Side-chain substitutions in a minibinder against a Muribaculaceae sigma factor

The surface covered by the binder was a largely helical face of a sigma-70 family RNA polymerase sigma factor from Muribaculaceae, a hydrophobic patch bordered by charged side chains. The starting design, a minibinder of 71 residues, laid two helices against it. All structures and outcomes described here were computed predictions, not experimental measurements.

Target sequence: MDSRQLTSTFMAMRQRLLAIARQLLGNDDDAVDALQDAFVGLWTRADSLSDERHARGATVISVRNASIDLLRRRVVRRGDETGVIPEPADDTADCYGESHAERLFGEVSRLMDAHLSERDREILRLRDAGEWPMEEIAARFGLTEAHVRTIVSRARRTIRDRYLELQRIHTDNHKHNPQTL

Starting binder sequence: SEEVRRARRYYRWLANFYEGVKEEVIRRARAEIEAGGDPEEVKRRASAVINDLKEAVEVAEEELRRAEAAQ

The predicted pose of the binder on its target:
């Protein structure tokens, strides 16, 4: 991957990368420094990045590792070695960084495993990822189309509601008001 | 190719999930505002969830486009 493409990828992700670094470092100045360190490190090995997806994953890992390195430098400078510092993630050219889409897909897959039966997970995957007609799903599972429609609707709601709970979208209206429980 | 098929499955799944979440987030945001919630705070929280998912869909779409171009 050439350096121009790498620069474009990094700049497109800048705000997301700052959020990651800010969460680890606790201030904006250090977060900017971590991004600069990460960019320099990626620049020196841009030829080892095979494509934009690989570069996006490597960029996220590099920003996290630069943030951890900055944390380590702060601890060493102060002579405080009792703090817990996370281990750096592998960011080599042969290691795909997990894309935002892959991370999100993994998170929702875990919710499906935790909250849906094996049958209902497969039905939902066939419908939403496979775009199977309801009649074909019904035939495959020995169900009516109306029953499949009910399963899909409930499964979508269940996963959506659990996802929104994790994102704290359930609001300040006293979440499911105690008087309704 | 297998890479194209995998990228297409990810994209389609994320796009469908995004649309379902977006509809529900907007519905909840409207209900919260009608119940007296602060419109700017409610919209900010809703937009954050919607935009995070939109970015994931955009990444999956670009990955699909690149996989198709490599064939």
């Amino acid at each position: 991957m050439d350096s121009r493409q790498l620069t474009s990828t990094f700049m497109a992700m800048r705000q997301r990368l700052l959020a990651i670094a800010r969460q680890l470092l606790g201030n904006d100045d250090d977060a900017v420094d971590a991004l600069q360190d990460a960019f320099v490190g990626l620049w020196t090995r841009a030829d080892s990045l095979s494509d934009e997806r690989h570069a996006r994953g490597a960029t996220v890992i590099s920003v996290r590792n630069a943030s951890i390195d900055l944390l380590r430098r702060r601890v060493v400078r102060r002579g405080d070695e009792t703090g817990v510092i996370p281990e750096p993630a592998d960011d080599t050219a042969d290691c795909y960084g997990e894309s935002h889409a892959e991370r999100l897909f993994g998170e929702v897959s875990r919710l499906m495993d935790a909250h849906l039966s094996e049958r209902d997970r497969e039905i939902l995957r066939l419908r939403d990822a496979g775009e199977w007609p309801m009649e074909e799903i019904a035939a495959r599972f020995g169900l009516t189309e109306a029953h499949v429609r009910t399963i899909v609707s409930r499964a979508r709601r269940t996963i959506r509601d659990r996802y929104l709970e994790l994102q704290r979208i359930h609001t300040d209206n006293h979440k499911h008001n105690p008087q309704t429980l | 190719s297998e890479e194209v098929r995998r990228a297409r499955r990810y994209y389609r799944w994320l796009a469908n999930f995004y649309e379902g979440v977006k509809e529900e987030v907007i519905r909840r945001a409207r209900a919260e505002i009608e119940a007296g919630g602060d419109p700017e705070e409610v919209k900010r929280r809703a937009s954050a969830v919607i935009n995070d998912l939109k970015e994931a869909v955009e990444v999956a779409e670009e990955e699909l486009r690149r996989a198709e171009a490599a064939q």

Each step modified the current lead, initially the starting design, and was compared with it. Throughout, substituted positions belong to the binder and the residues they contacted to the target.

The first step was p.Tyr10Phe + p.Gly20Thr, in helix 1. Tyr10 had rested against Glu102 and Phe105, while Gly20 grazed Arg160. The variant was predicted to bind worse and was set aside. Phe10 kept those neighbours and added Ala101, Thr20 met Arg160, and the binder shifted. Either the lost hydroxyl or the added bulk at position 20 may have been responsible.

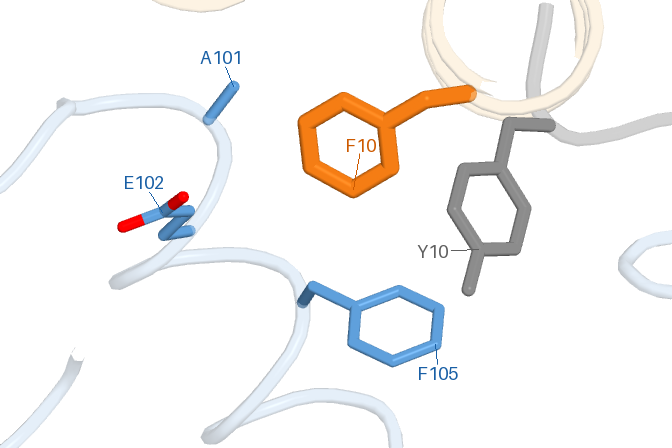
Close-up of p.Tyr10Phe with target Ala101, Glu102 and Phe105, showing the old side chain in gray, the new in orange and target residues in blue. Here and below, any dashes link polar atoms that lie close in one sampled model; the discussion ignores those that don't recur across predictions.

In p.Arg9Gln + p.Leu53Val, Arg9 had lacked a steady partner, and Leu53, in helix 2, had touched Leu104 and Tyr163. On evaluation, this binder was predicted to bind more strongly, and it became the current lead. Gln9 reached Ala129, and Val53 retained leucine's partners in a shifted pose. The shorter side chain may have let the helix settle better, although neither substitution was tested alone.

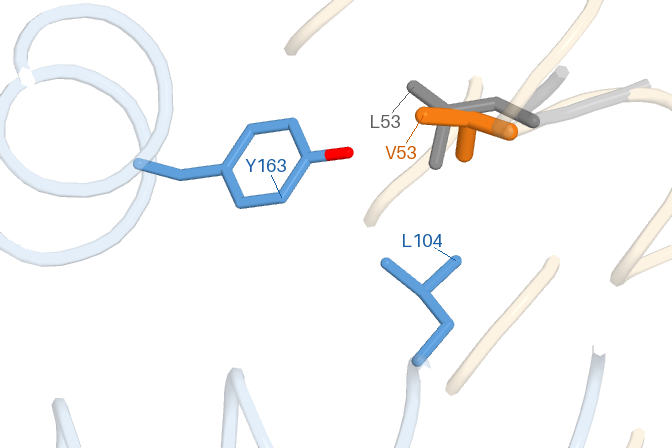
The p.Leu53Val site with target Leu104 and Tyr163, the old binder overlaid on the new pose.

Next came p.Glu41Asp + p.Val59Glu, in helix 2, where Glu41 had no stable contact and Val59 lay against Ala101. The pair was judged likely neutral for binding and was not kept. Asp41 remained free, while Glu59 hydrogen-bonded to the backbone of His100 and Ala101. The cost of removing water from a carboxylate may have offset those bonds.

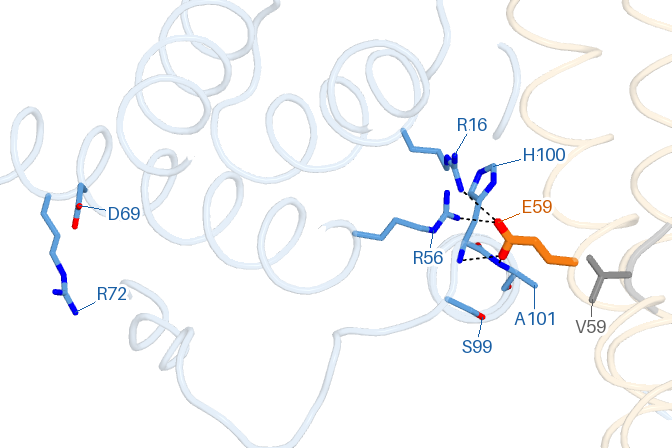
The p.Val59Glu site, with target residues including Ser99, His100 and Ala101.

The substitution p.Glu32Gln neutralized a helix 1 residue without a consistent partner. When it was modeled, the stability of the complex was essentially unaffected, and the lead stood. Gln32 formed a hydrogen bond to the His170 backbone, probably too peripheral to matter.

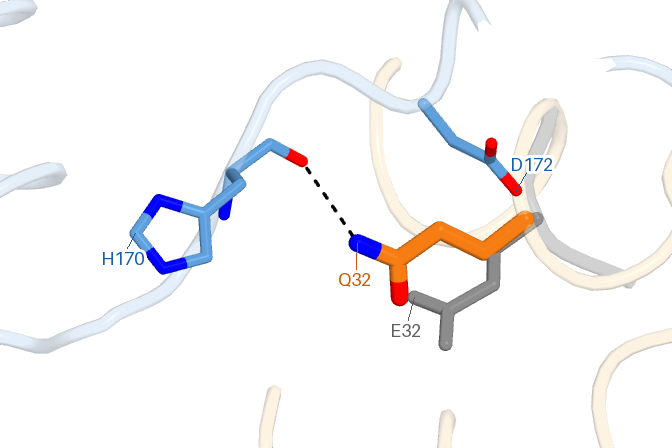
The p.Glu32Gln site with target His170 and Asp172.

The step p.Trp13His + p.Val25Trp altered two hydrophobic residues of helix 1. Trp13 had nestled among Phe105, Val108, Met112, Asp128 and Ala129, and Val25 against Leu164. With both substitutions in place, predicted engagement was worse, and they were discarded. The binder adopted a different pose, His13 merely brushing Arg64 and Trp25 meeting Ala19 and Gln23. Polar histidine may have suited the hydrophobic pocket poorly, or tryptophan may have crowded Leu164.

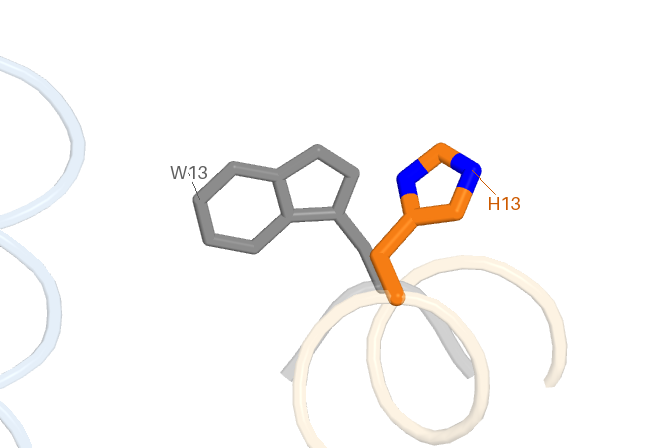
The p.Trp13His site, with no target residue near enough to be drawn.

With p.Tyr10Val, the binder lost a tyrosine that in the current lead touched Ala101, Glu102 and Phe105 and hydrogen-bonded to the backbone of the first two. Predicted binding rose sharply, and the variant became the lead. Val10 contacted only Phe105, which binder Leu14 now also reached in a shifted pose. The ring had perhaps obstructed closer hydrophobic packing, outweighing its hydrogen bonds.

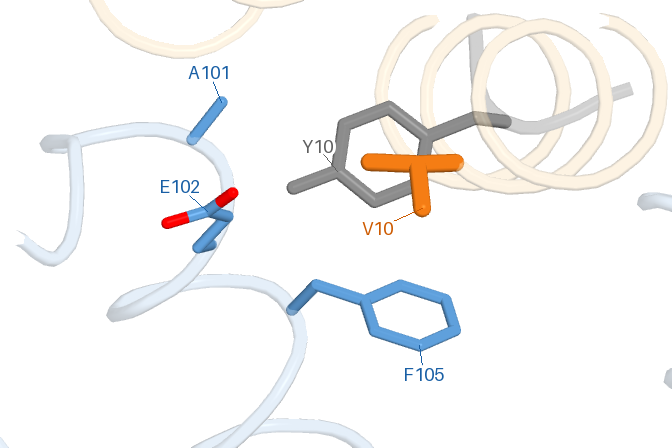
The p.Tyr10Val site with target Ala101, Glu102 and Phe105.

The substitution p.Ala60His enlarged a helix 2 residue that had only skimmed Ala101. This variant was expected to bind worse and was dropped. His60 made only slight contact with Ala101 and Glu102, and the binder moved. Its Phe17 gained Ile159, but its Leu14 lost Ala101 and Leu104, suggesting that the larger side chain disturbed neighbouring packing.

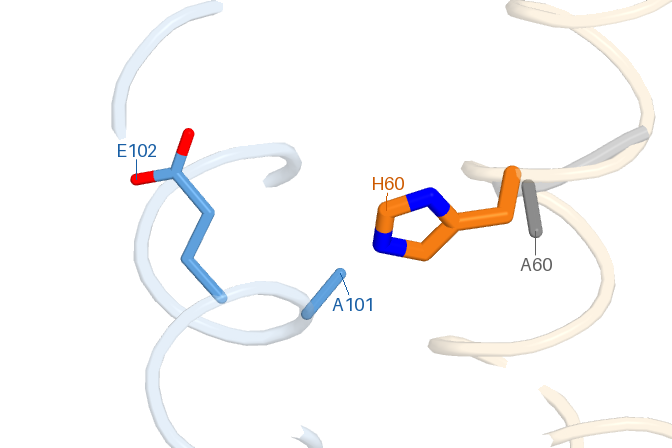
The p.Ala60His site with target Ala101 and Glu102.

In p.Gln9Arg + p.Val10Lys, positive charges replaced Gln9, beside Ala129, and Val10, beside Phe105. Computed binding was about as strong as that of the lead, which was retained. Arg9 still met Ala129, while Lys10 touched Ala101 and Phe105 and formed a salt bridge with Glu102. Position 10 thus seemed to accommodate a flexible chain more readily than an aromatic ring.

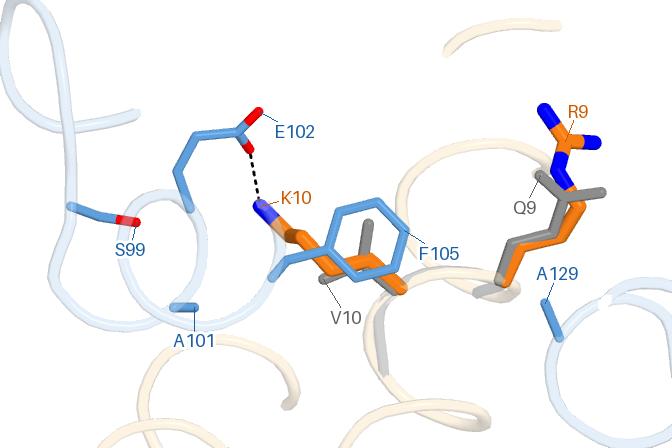
The p.Gln9Arg + p.Val10Lys sites, with target residues including Glu102, Phe105 and Ala129.

The step p.Glu32Val removed a glutamate that now grazed His170, Asn173 and Pro178. It was predicted to be neutral and was not adopted. Val32 found no steady partner, implying that those glancing contacts had contributed little.

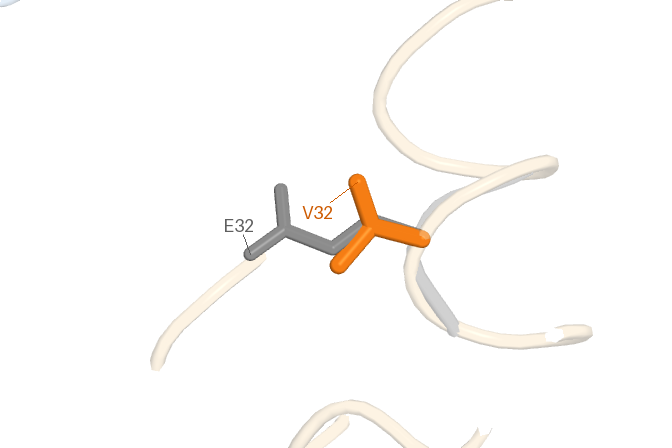
The p.Glu32Val site, with no target residue within drawing range.

The pair p.Asn16Ser + p.Glu32Leu changed that same glutamate along with Asn16, a helix 1 residue hydrogen-bonded to the Asp128 backbone. In the model, the complex was about equally stable, so the lead remained. Ser16 also hydrogen-bonded to Asp128, plausibly standing in for asparagine. Leu32 met Gln179, Thr180 and Leu181, at a chain end perhaps too mobile to provide an anchor.

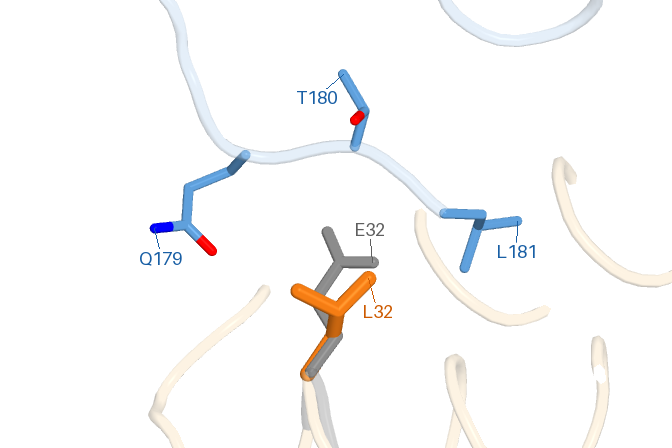
The p.Glu32Leu site with target Gln179, Thr180 and Leu181.

The substitution p.Glu41Ile replaced a residue in marginal contact with Gly26. With it in place, the target was predicted to be engaged equally well, and the lead was unchanged. Ile41 had no lasting contact, consistent with a position outside the interface.

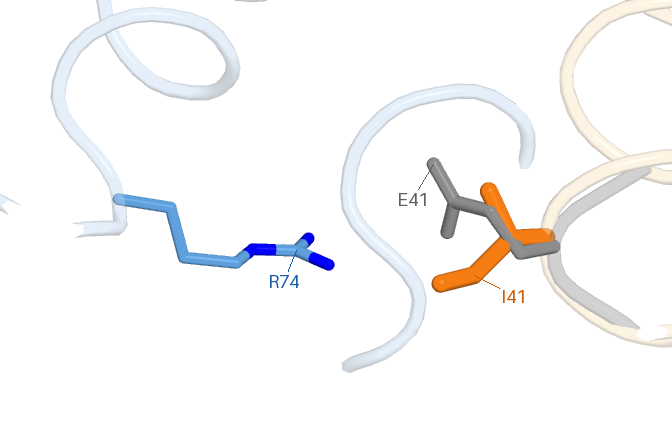
The p.Glu41Ile site with target Arg74.

In p.Gln9Asn + p.Glu32Ser, the side chains lying against Ala129 and near His170 were both shortened. Predicted binding was flat, and neither substitution was carried forward. Asn9 preserved the Ala129 contact and Ser32 only brushed Asp172, so length appeared unimportant at both sites.

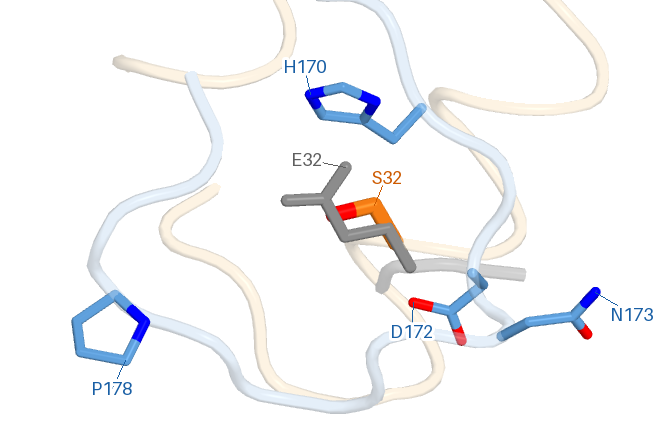
The p.Glu32Ser site with target His170, Asp172, Asn173 and Pro178.

The step p.Glu24Trp + p.Asp52Gln removed an acid from each helix. Glu24 had formed a salt bridge with Arg160 and touched Leu164, despite lying near the like-charged Asp161, and Asp52 had hydrogen-bonded to His100. The variant was predicted to bind far worse and was rejected. Trp24 spread across Arg157, Arg160, Asp161 and Leu164 and hydrogen-bonded to Asp161, but the salt bridge was gone, and Gln52 kept only the backbone bond to His100. Either polar loss, or the bulk of tryptophan, could have caused the decline.

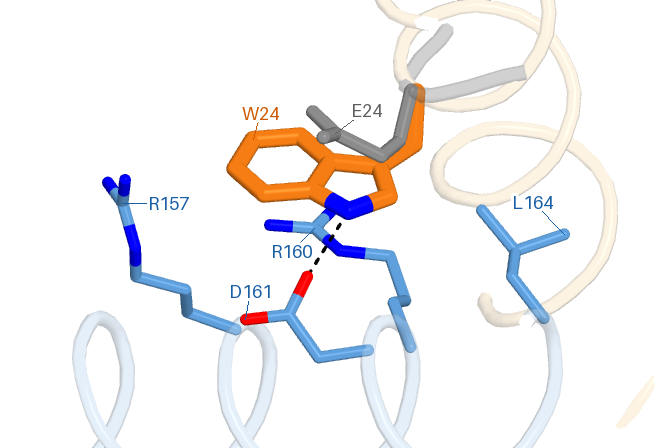
The p.Glu24Trp site with target Arg157, Arg160, Asp161 and Leu164.

The substitution p.Gln9Ile made the residue beside Ala129 hydrophobic. On evaluation, predicted affinity matched that of the lead, which stayed. Ile9 scarcely reached Ala129, suggesting that this contact was dispensable.

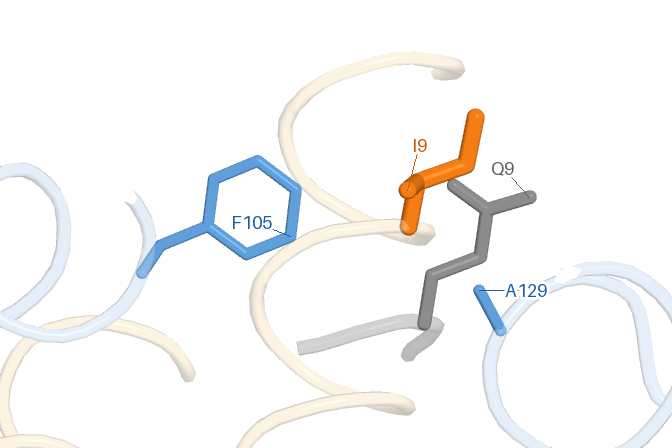
The p.Gln9Ile site with target Phe105 and Ala129.

In helix 1, p.Arg28Leu replaced an arginine that formed a salt bridge with Asp161, touched Leu164 and Ile169, and hydrogen-bonded to the Ile169 backbone. The change was computed to be roughly neutral and was not retained. Leu28 lay against Ile169 and His170, where nonpolar packing may have compensated for the lost polar bonds.

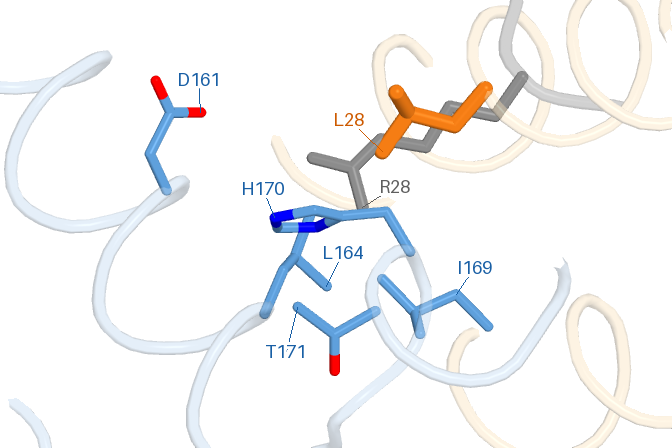
The p.Arg28Leu site, with target residues including Asp161, Ile169 and His170.

The substitution p.Trp13Phe reduced the ring enclosed by Phe105, Val108, Met112, Leu124, Asp128 and Ala129. When it was modeled, the complex was stabilized, and this variant became the lead. Phe13 kept all those neighbours, and its backbone hydrogen-bonded to that of Asp128. A smaller ring that remained nonpolar, unlike histidine, probably allowed a closer approach.

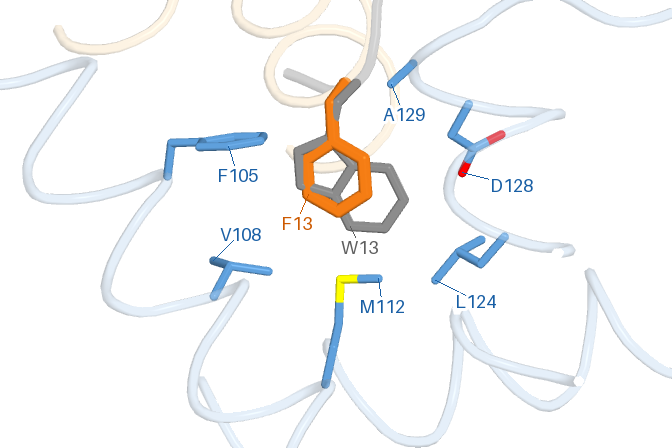
The p.Trp13Phe site with target Phe105, Val108, Met112, Leu124, Asp128 and Ala129.

In helix 2, p.Arg66Gln neutralized an arginine that had initially paired with Glu52 but no longer had a regular partner. With it in place, predicted engagement was about the same, and the lead was kept. Gln66 likewise made no steady contact, which probably explained the lack of effect.

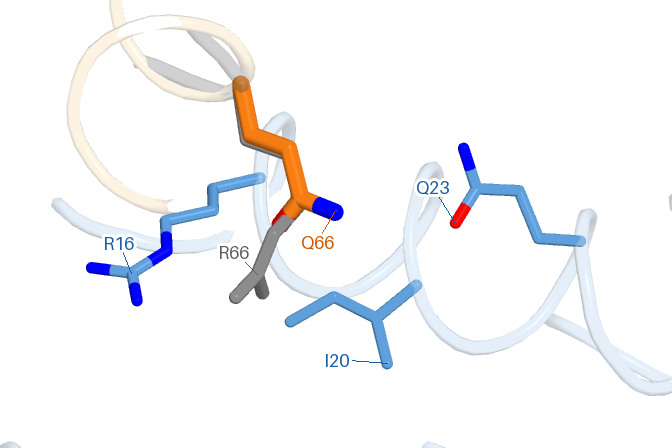
The p.Arg66Gln site with target Arg16, Ile20 and Gln23.

The best design overall carried p.Arg9Gln + p.Tyr10Val + p.Trp13Phe + p.Leu53Val. It was predicted to bind far better than the starting design, with a confidently modeled interface.

Final binder sequence: SEEVRRARQVYRFLANFYEGVKEEVIRRARAEIEAGGDPEEVKRRASAVINDVKEAVEVAEEELRRAEAAQ

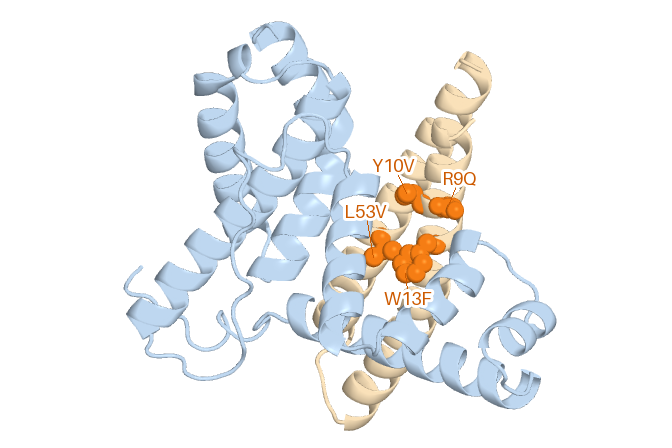
The final complex, with the target in pale blue, the binder in pale orange and side chains differing from the start as orange spheres.

The predictions favored compact hydrophobic side chains against the target's Leu104, Phe105, Val108 and Tyr163. On the binder, this meant phenylalanine in the pocket at position 13, a nonaromatic residue such as valine at 10 and, less certainly, valine at 53, alongside the untested Leu14 and Phe17. Around this core, they supported keeping binder Glu24 opposite target Arg160 and binder Asp52 opposite target His100, although these were only changed together. Binder positions 9, 28, 32, 41, 59 and 66 tolerated the alternatives tried, and extra peripheral contacts brought no predicted gain. Bulk at position 60 was disfavored, as were the paired changes that put threonine at 20, histidine at 13, or tryptophan at 24 or 25.